Redesigning an antibody against a DUF4224 domain-containing protein

The target is a DUF4224 domain-containing protein: MNFTITEAEVIRLTGYSRQQLRRLRQGFAQNKGGKEYVADPVLRQGIDWQRYGRAVLYNDCVIGLLMIRKDGA

The starting antibody Fv, numbered sequentially along each chain: VH: EVQLVESGGGLVQPGGSLRLSCAASGFTIYDSYNHWVRQAPGKGLEWVASIVPSRSSISYADSVKGRFTISADTSKNTAYLQMNSLRAEDTAVYYCARWKLPEPLLSPLTIEERLEYWGQGTLVTVSS VL: DIQMTQSPSSLSASVGDRVTITCRASQSINYILAWYQQKPGKAPKLLIYSAVNLQSGVPSRFSGSRSGTDFTLTISSLQPEDFATYYCQQEKDIPYTFGQGTKVEIK

Here is the predicted structure of the unmutated complex.
């Protein structure tokens, strides 16, 4: 399992923005029906991405995953 | 109805081997986190291993690395835990847990309900 | 590894009481924490995910909150079926560590 793909490359290949990728990694808070909810991360640290110092690197399967789901969803 | 069923537990001597299975109906293994979590008698929960077939991802707790192997057969919707070189401290009820990965959407992420299921557990006893 | 310190390890309470259980993470885990209920001889049951989201089918007397690395599970009015052991689990990074558990017993 290799975390070798840069975030810039993920953006370039999939069309997701840096902010969209951050939300996929971290989740985000949202108010729904007057109650706070937090979206679960879609991409999990240690599985789909890992942090190396300041850099975030992705598992190469993430490219295919995001392209298929963005186009088909 | 989604059901996860563990099997393969039993009594084994130290140094022995067992293979656990986690079969499911209706809930696909391919796009899921598939976890093994164990609980020693009278103790708390301990994550053991995970496989996510759609991500070609496998991970292990340090306590089992090199001895346990997690795998999946997507055609049978079944995860496996091959346990080798068993020790007394591996004695536990072993649960499989499976939850569907949240789906990325064409627009910004929306909050989705979490689909998570657990099996009934299977007892592994390692004793001389 | 991210350590989860859960307190108390046990408590006694009466039906109708407000019960609070806490977990502290050894480092930031954002909101990526789950709460589980476990009854003897049964698998854990998910109550709360992402620290604050109530799982479908779980009674509204259960709630979760976060303040920094401190996480709280609250049962607003304890019911007879709530006597169980409760666990937190961080899901931020591998290994996905659990707290040691809190046993809630009848007073």
């Amino acid at each position: 399992m290799n975390f070798t793909i840069t975030e810039a490359e993920v953006i370039r290949l999939t069309g997701y923005s840096r902010q969209q990728l951050r939300r996929l990694r971290q989740g985000f808070a949202q108010n729904k029906g007057g109650k706070e909810y937090v979206a679960d991360p879609v991409l999990r640290q240690g599985i789909d991405w890992q942090r190396y110092g300041r850099a975030v690197l992705y598992n190469d399967c993430v490219i295919g995953l995001l392209m298929i789901r963005k186009d088909g969803a | 109805e989604v059901q996860l069923v563990e099997s393969g537990g039993g009594l084994v001597q130290p140094g022995g081997s067992l293979r656990l299975s986690c079969a499911a109906s209706g809930f696909t293994i391919y796009d899921s986190y598939n976890h093994w979590v164990r609980q020693a008698p009278g103790k708390g929960l301990e994550w053991v291993a995970s496989i996510v077939p759609s991500r070609s991802s496998i991970s292990y707790a340090d306590s089992v690395k090199g001895r346990f192997t997690i795998s999946a057969d997507t055609s049978k919707n079944t995860a496996y835990l091959q346990m080798n070189s068993l020790r007394a401290e591996d004695t536990a009820v072993y649960y499989c847990a499976r939850w569907k990965l949240p789906e990325p959407l064409l627009s910004p992420l929306t909050i989705e309900e979490r689909l998570e299921y657990w099996g009934q557990g299977t007892l592994v006893t390692v004793s001389s | 590894d991210i350590q989860m310190t859960q307190s108390p390890s046990s408590l006694s309470a009466s039906v109708g009481d407000r019960v609070t259980i806490t977990c502290r993470a050894s480092q930031s885990i954002n909101y990526i924490l789950a709460w589980y209920q476990q009854k003897p001889g049964k698998a854990p049951k998910l109550l709360i995910y992402s620290a604050v989201n109530l799982q479908s089918g779980v009674p509204s007397r259960f709630s979760g909150s976060r303040s920094g690395t401190d996480f709280t599970l609250t049962i607003s009015s304890l019911q007879p079926e709530d006597f169980a052991t409760y666990y937190c689990q961080q899901e931020k990074d591998i290994p996905y560590t659990f707290g040691q558990g809190t046993k809630v017993e009848i007073k």

Everything said here about structures and binding comes from computational prediction, not measurement.

The first design swaps heavy-chain L109Y and T110I, and predicted affinity stays about level with the start. Both sit in CDR-H3, where the old side chains only graze target F28 and A39. The tyrosine now brushes target Q30 and K32, and the isoleucine Q30, so one loose fit replaces another. The starting antibody remains the working design.

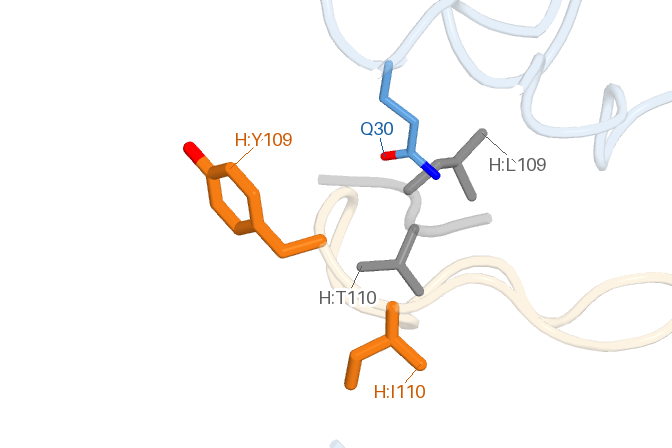
Heavy-chain L109Y and T110I near target Q30, with the old binder laid onto the new pose, old side chains in gray, new ones in orange and target residues in blue. The close-ups each come from a single predicted structure, whose polar contacts are dashed; a bond that most other predictions lack is treated as absent in the text.

In the model, light-chain S50I and V52A appear to leave the antibody worse at binding. In CDR-L2, isoleucine rests against target V38 and D40 but has no hydroxyl to keep the serine's hydrogen bond to D40. Alanine gives up the valine's contact with target Y37 and V38. Either loss could explain the result, and both swaps are dropped.

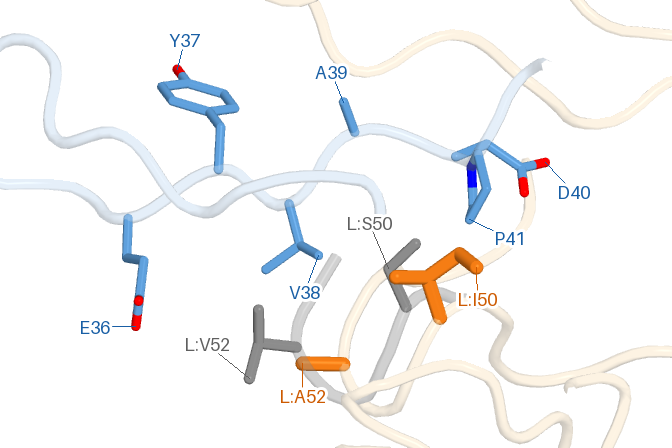
Light-chain S50I and V52A beside the target stretch from E36 to P41.

With heavy-chain Y33N and S54G plus light-chain N53G, the antibody is predicted to bind less tightly. The CDR-H1 tyrosine lies against target R44 and I47 and hydrogen-bonds to R44, whereas asparagine only skims I47. The glycines remove a faint heavy-chain contact with target C61 and a light-chain hydrogen bond to the backbone of target V38. New hydrogen bonds from CDR-L3 apparently do not compensate, so the working design stands.

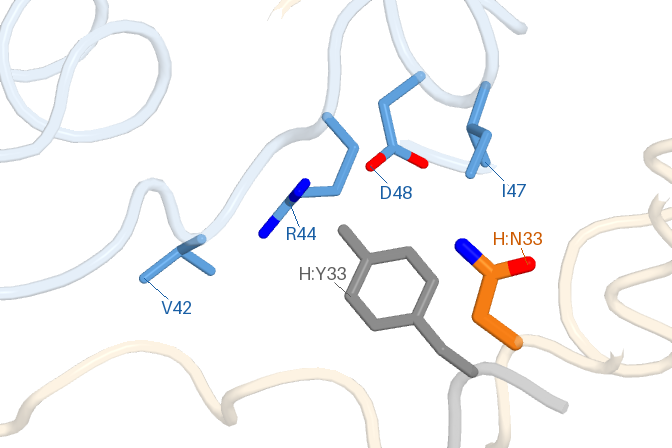
Heavy-chain Y33N with target V42, R44, I47 and D48.

Predicted affinity after heavy-chain V52I, L105V and R114T is reduced. Beforehand, V52 in CDR-H2 touches target I47, while in CDR-H3 L105 grazes target Y16 and R114 forms a salt bridge with target D40. Threonine cannot supply that charge, but the model cannot place this antibody reliably, so the cause is uncertain. None of the swaps is kept.

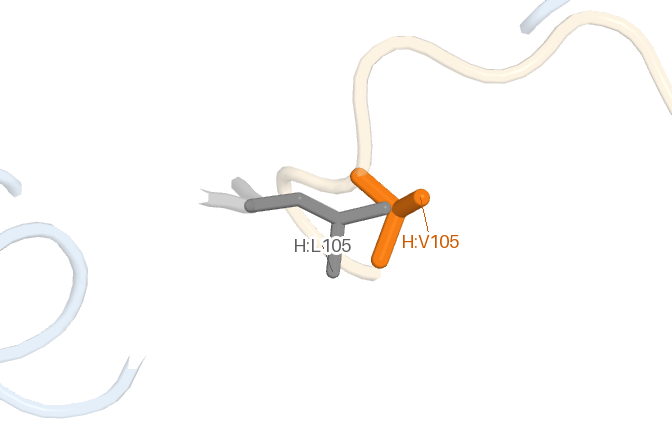
Heavy-chain L105V, with no target residue close enough to be drawn.

Against the working design, heavy-chain I58L and L109V with light-chain I32V keep computed affinity near baseline. Heavy-chain position 58 stays clear of the target, and 109 loses only a glancing contact with target F28. In CDR-L1, valine meets target P41 as isoleucine does, suggesting that a smaller hydrophobic group is enough there. Nothing carries forward.

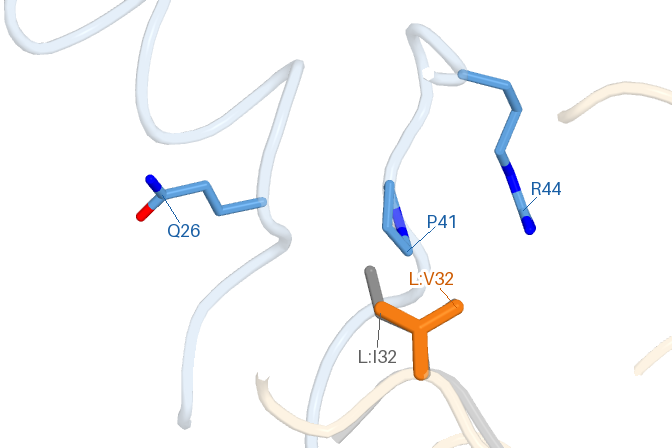
Light-chain I32V with target Q26, P41 and R44.

Heavy-chain P104V and light-chain D93S appear to leave the modelled binding no better or worse. The CDR-H3 proline nestles against target V42, L66 and R69. Valine lets go of L66 but keeps the others and adds a backbone hydrogen bond to R69. In CDR-L3, serine touches target Q45 just as aspartate does. The trade looks even, and the working design stays.

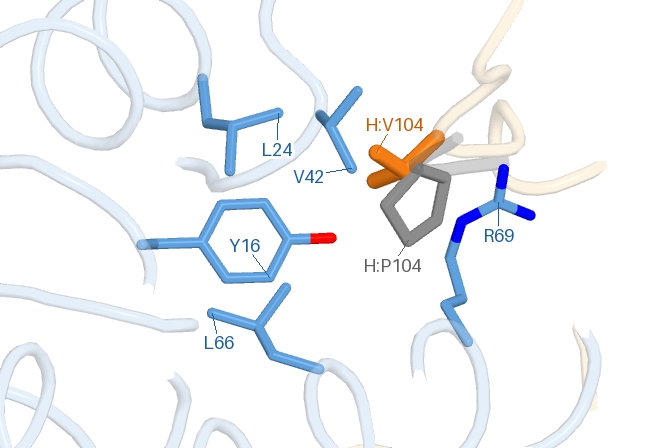
Heavy-chain P104V among target Y16, L24, V42, L66 and R69.

With heavy-chain P102L and light-chain S50A, the antibody is predicted to bind more tightly. Leucine reaches farther from CDR-H3 than proline, covering target D40 as well as V42. Alanine stays against target V38 but surrenders the hydrogen bond to D40, and heavy-chain Y33 loses its bond to target R44. The leucine's wider coverage is a plausible source of the gain, though it is not tested alone. This becomes the working design.

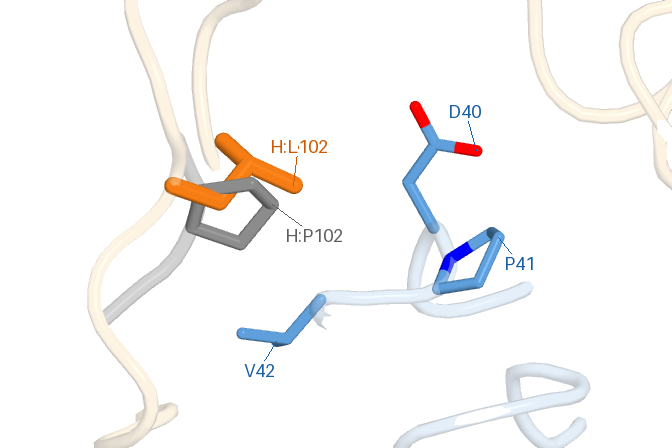
Heavy-chain P102L beside target D40, P41 and V42.

Computed affinity after heavy-chain Y33N, L105F and T110V with light-chain Y49E is lower. Asparagine again forfeits the tyrosine's hold on target R44 and I47, and neither CDR-H3 swap finds a lasting contact. The light-chain framework glutamate puts a negative charge beside target D40, where tyrosine only brushes past, and heavy-chain R114 loses its salt bridge to that aspartate. Repulsion may contribute, and the set is discarded.

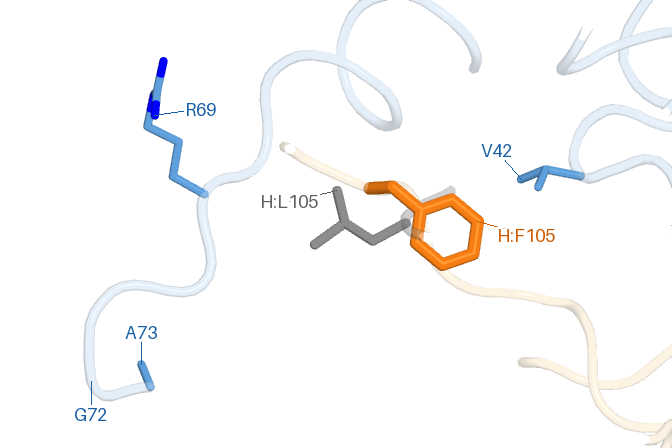
Heavy-chain L105F with target V42, R69, G72 and A73.

Relative to the working design, heavy-chain S57A, P104A and E112P lower predicted affinity. In CDR-H2, A57 keeps the contact with target I47 and adds M1, while P112 in CDR-H3 settles against target A39. However, A104 abandons the proline's contacts with target V42, L65, L66 and R69, and heavy-chain L102 slips off target D40. The losses seem to outweigh the gains in this combination, which is not kept.

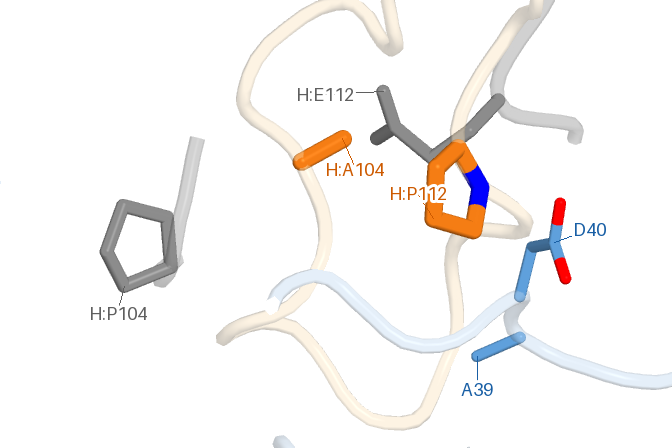
Heavy-chain P104A and E112P with target A39 and D40, the old binder laid onto the new pose.

In the model, light-chain N30G and I32Q seem to make little difference to binding. Within CDR-L1, glycine loses only a fleeting contact with target Q26, and glutamine lies against target P41 as isoleucine does. Taken with the earlier valine, this suggests that position 32 accepts polar and nonpolar side chains alike. The working design is unchanged.

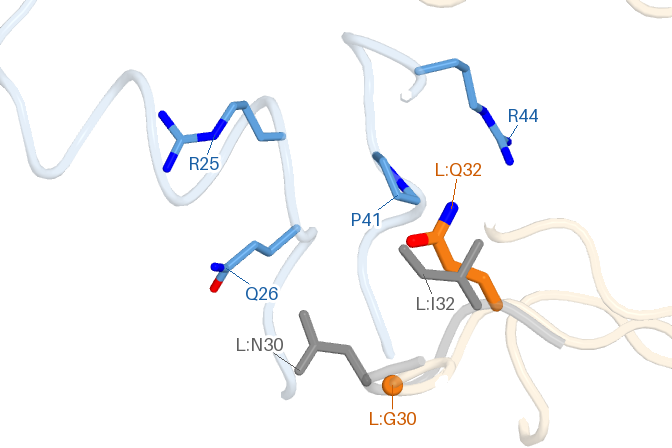
Light-chain I32Q and N30G with target R25, Q26, P41 and R44.

With heavy-chain T110G and R114N, the antibody is expected to bind far less tightly. T110 has no lasting contact to lose, though glycine may loosen CDR-H3. Asparagine, shorter than arginine and neutral, replaces the salt bridge to target D40 with a faint touch. Heavy-chain S57 and I111 also come away from target I47 and Y37. Both designs that remove R114 fare poorly, which hints that it matters, although neither isolates it. The swaps are dropped.

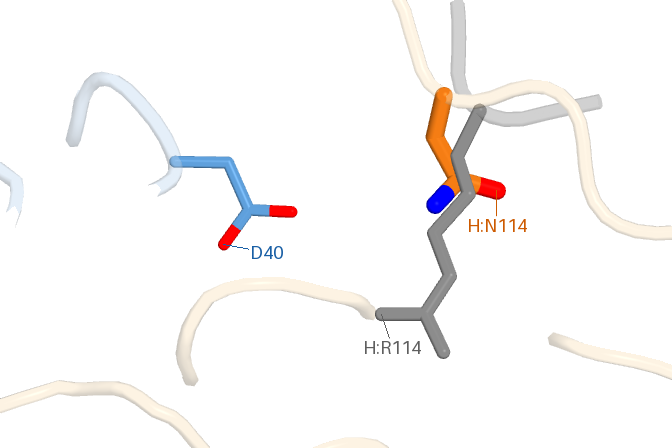
Heavy-chain R114N beside target D40.

Predicted affinity after heavy-chain L105E and I111W with light-chain Y31L is reduced. Tryptophan extends the isoleucine's contact with target Y37 to K32 and A39, and the CDR-L1 leucine keeps the tyrosine's contact with target V38. Glutamate loses only a slight brush with target R69. These contacts do not explain the decline, and the working design stays.

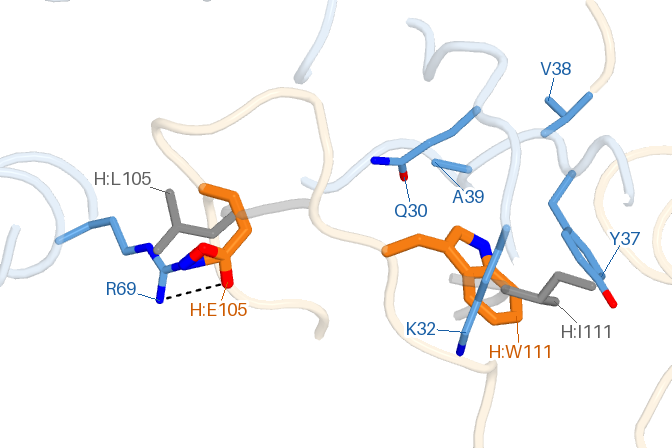
Heavy-chain I111W and L105E with target Q30, K32, Y37, V38, A39 and R69, the old binder laid onto the new pose.

Compared with the working design, light-chain A50S, V52I and I94F raise computed affinity. Serine restores the hydrogen bond to target D40. The longer isoleucine spreads from target V38 along the strand to E36 and Y37. In CDR-L3, phenylalanine lies against target G46 and I47, where isoleucine only skims Q45 and G46; a glycine leaves room for a flat ring to approach. Each swap could help, and the gain comes even though heavy-chain R114 loses its salt bridge. This is the new working design.

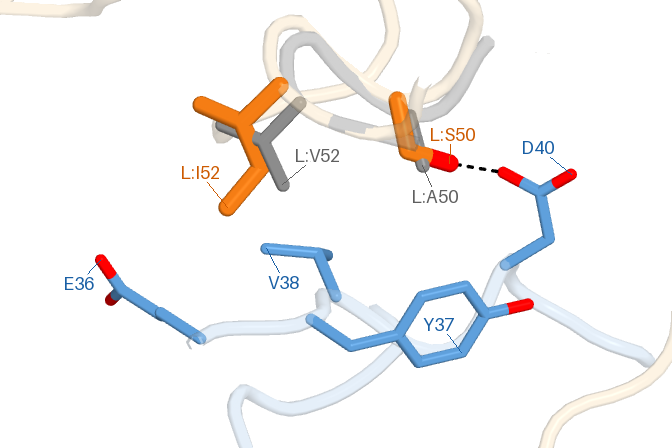
Light-chain V52I and A50S against target E36, Y37, V38 and D40.

Heavy-chain P108V with light-chain Y49P, S50I and D93Y appears to leave the antibody a weaker binder in the model. Valine loses the CDR-H3 proline's contact with target F28 and its backbone hydrogen bond to Q30. In the light chain, P49 no longer grazes target D40, I50 cannot hydrogen-bond to it, and Y93 touches target Q45 without the aspartate's hydrogen bond. The lost polar contacts may be responsible, even with the heavy-chain R114 salt bridge back. All are dropped.

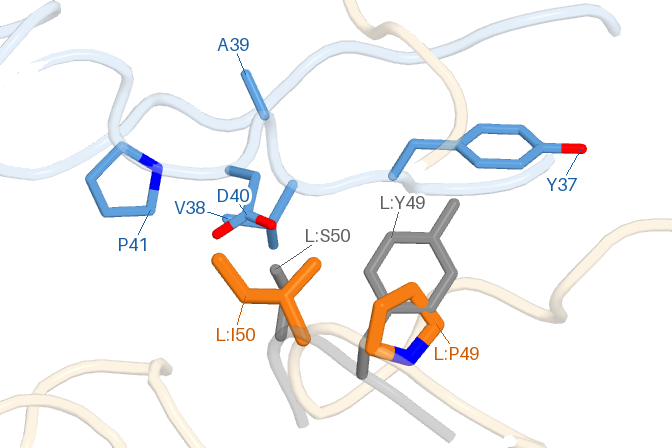
Light-chain S50I and Y49P beside the target stretch from Y37 to P41.

With heavy-chain E103S and I111P, the antibody is predicted to bind much as before. Serine only grazes target V42, as glutamate does in the working design. Proline gives up the isoleucine's contact with target Y37 and merely brushes K32, so that contact seems dispensable here. Neither swap is adopted.

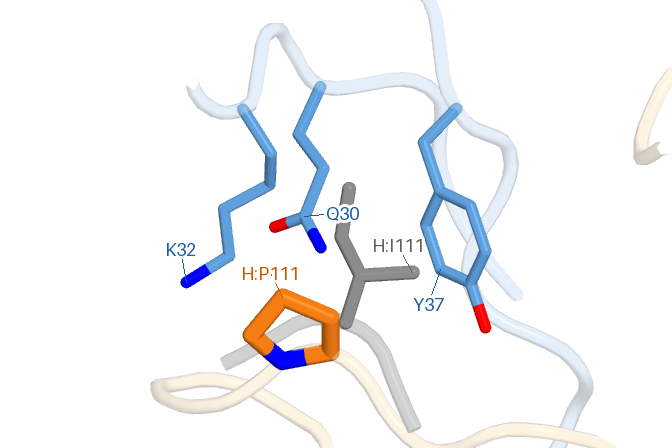
Heavy-chain I111P with target Q30, K32 and Y37.

Computed affinity after heavy-chain Y33T, L102A and E103R with light-chain Y96W is essentially unchanged. Threonine leaves target R44 and only skims I47, alanine keeps target V42 but loses D40, and arginine meets the like-charged target R69. The CDR-L3 tryptophan loses faint contacts with target R44 and I47. Meanwhile, heavy-chain V52 regains target I47 and light-chain D93 hydrogen-bonds to target Q50, perhaps offsetting the losses. The working design holds.

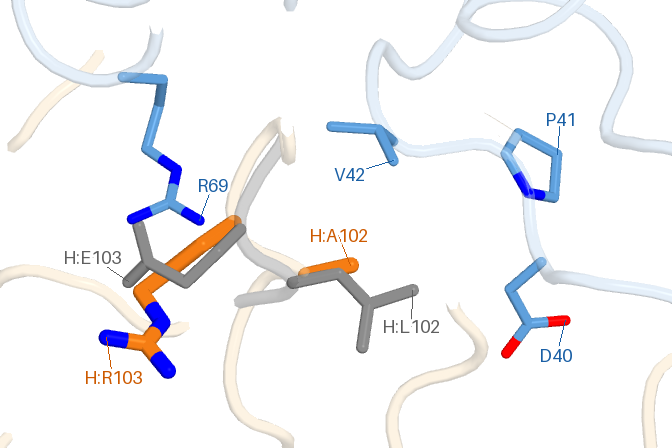
Heavy-chain L102A and E103R with target D40, P41, V42 and R69.

Set against the working design, heavy-chain Y33I, P104A, L109F and E112P raise predicted affinity. Phenylalanine lies across target Q30, K32 and Y37, where leucine only grazes K32, and proline gains target A39. I33 and A104 retain only light contacts, with target I47 and with V42 and R69 respectively, while heavy-chain R55 now reaches target L65. P104A and E112P also appear in an earlier design with lower predicted affinity, so their effect seems to depend on context. F109 is a tempting explanation, but tyrosine there brings no gain in the first design, so a ring alone may not be enough. The whole set is kept.

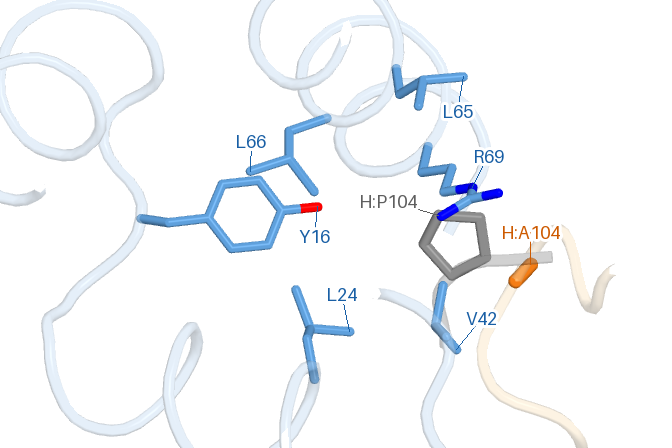
Heavy-chain P104A with target Y16, L24, V42, L65, L66 and R69.

That design is the best overall, with a confidently modelled interface and predicted binding far better than the start. It carries heavy-chain Y33I, P102L, P104A, L109F and E112P and light-chain V52I and I94F, with light-chain S50 restored.

The final sequence: VH: EVQLVESGGGLVQPGGSLRLSCAASGFTIYDSINHWVRQAPGKGLEWVASIVPSRSSISYADSVKGRFTISADTSKNTAYLQMNSLRAEDTAVYYCARWKLLEALLSPFTIPERLEYWGQGTLVTVSS VL: DIQMTQSPSSLSASVGDRVTITCRASQSINYILAWYQQKPGKAPKLLIYSAINLQSGVPSRFSGSRSGTDFTLTISSLQPEDFATYYCQQEKDFPYTFGQGTKVEIK

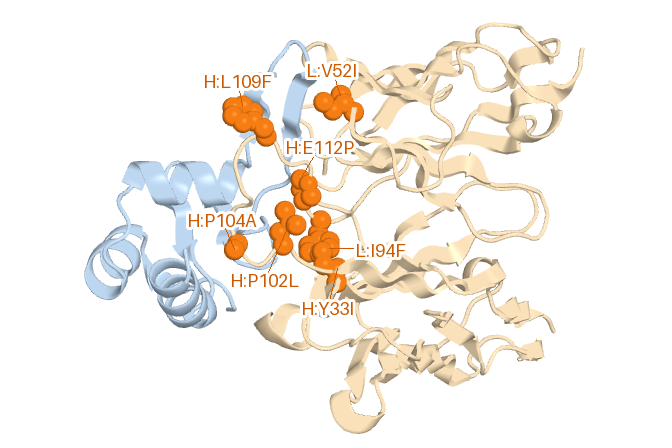
The final complex, with the target in pale blue, the binder in pale orange and side chains that differ from the start as orange spheres.

The predictions favor a binder that covers the target's strand residues Q30, K32 and E36 to A39 with snug, mostly hydrophobic side chains: heavy-chain F109 and P112, and light-chain Y31 and I52. On the following target loop, they favor heavy-chain leucine at 102 over D40 and V42, and light-chain phenylalanine at 94 over G46 and I47, with heavy-chain V52 and S57 also meeting I47. Since the swaps come in groups, these individual preferences remain inferences.

Polar partners complete the modelled interface. Heavy-chain R55 pairs with target D48, light-chain N53 bonds to the backbone of target V38, and light-chain K92, D93 and Y96 hydrogen-bond to target Q45, Q50 and R44. Light-chain position 50 seems best kept small, as serine or alanine, and heavy-chain R114 looks worth keeping even though its salt bridge comes and goes.

The predictions lean against isoleucine at light-chain 50, glutamate at light-chain 49 beside target D40, and asparagine at heavy-chain 33, where threonine and isoleucine are tolerated. They leave more freedom at light-chain 32 and heavy-chain 103.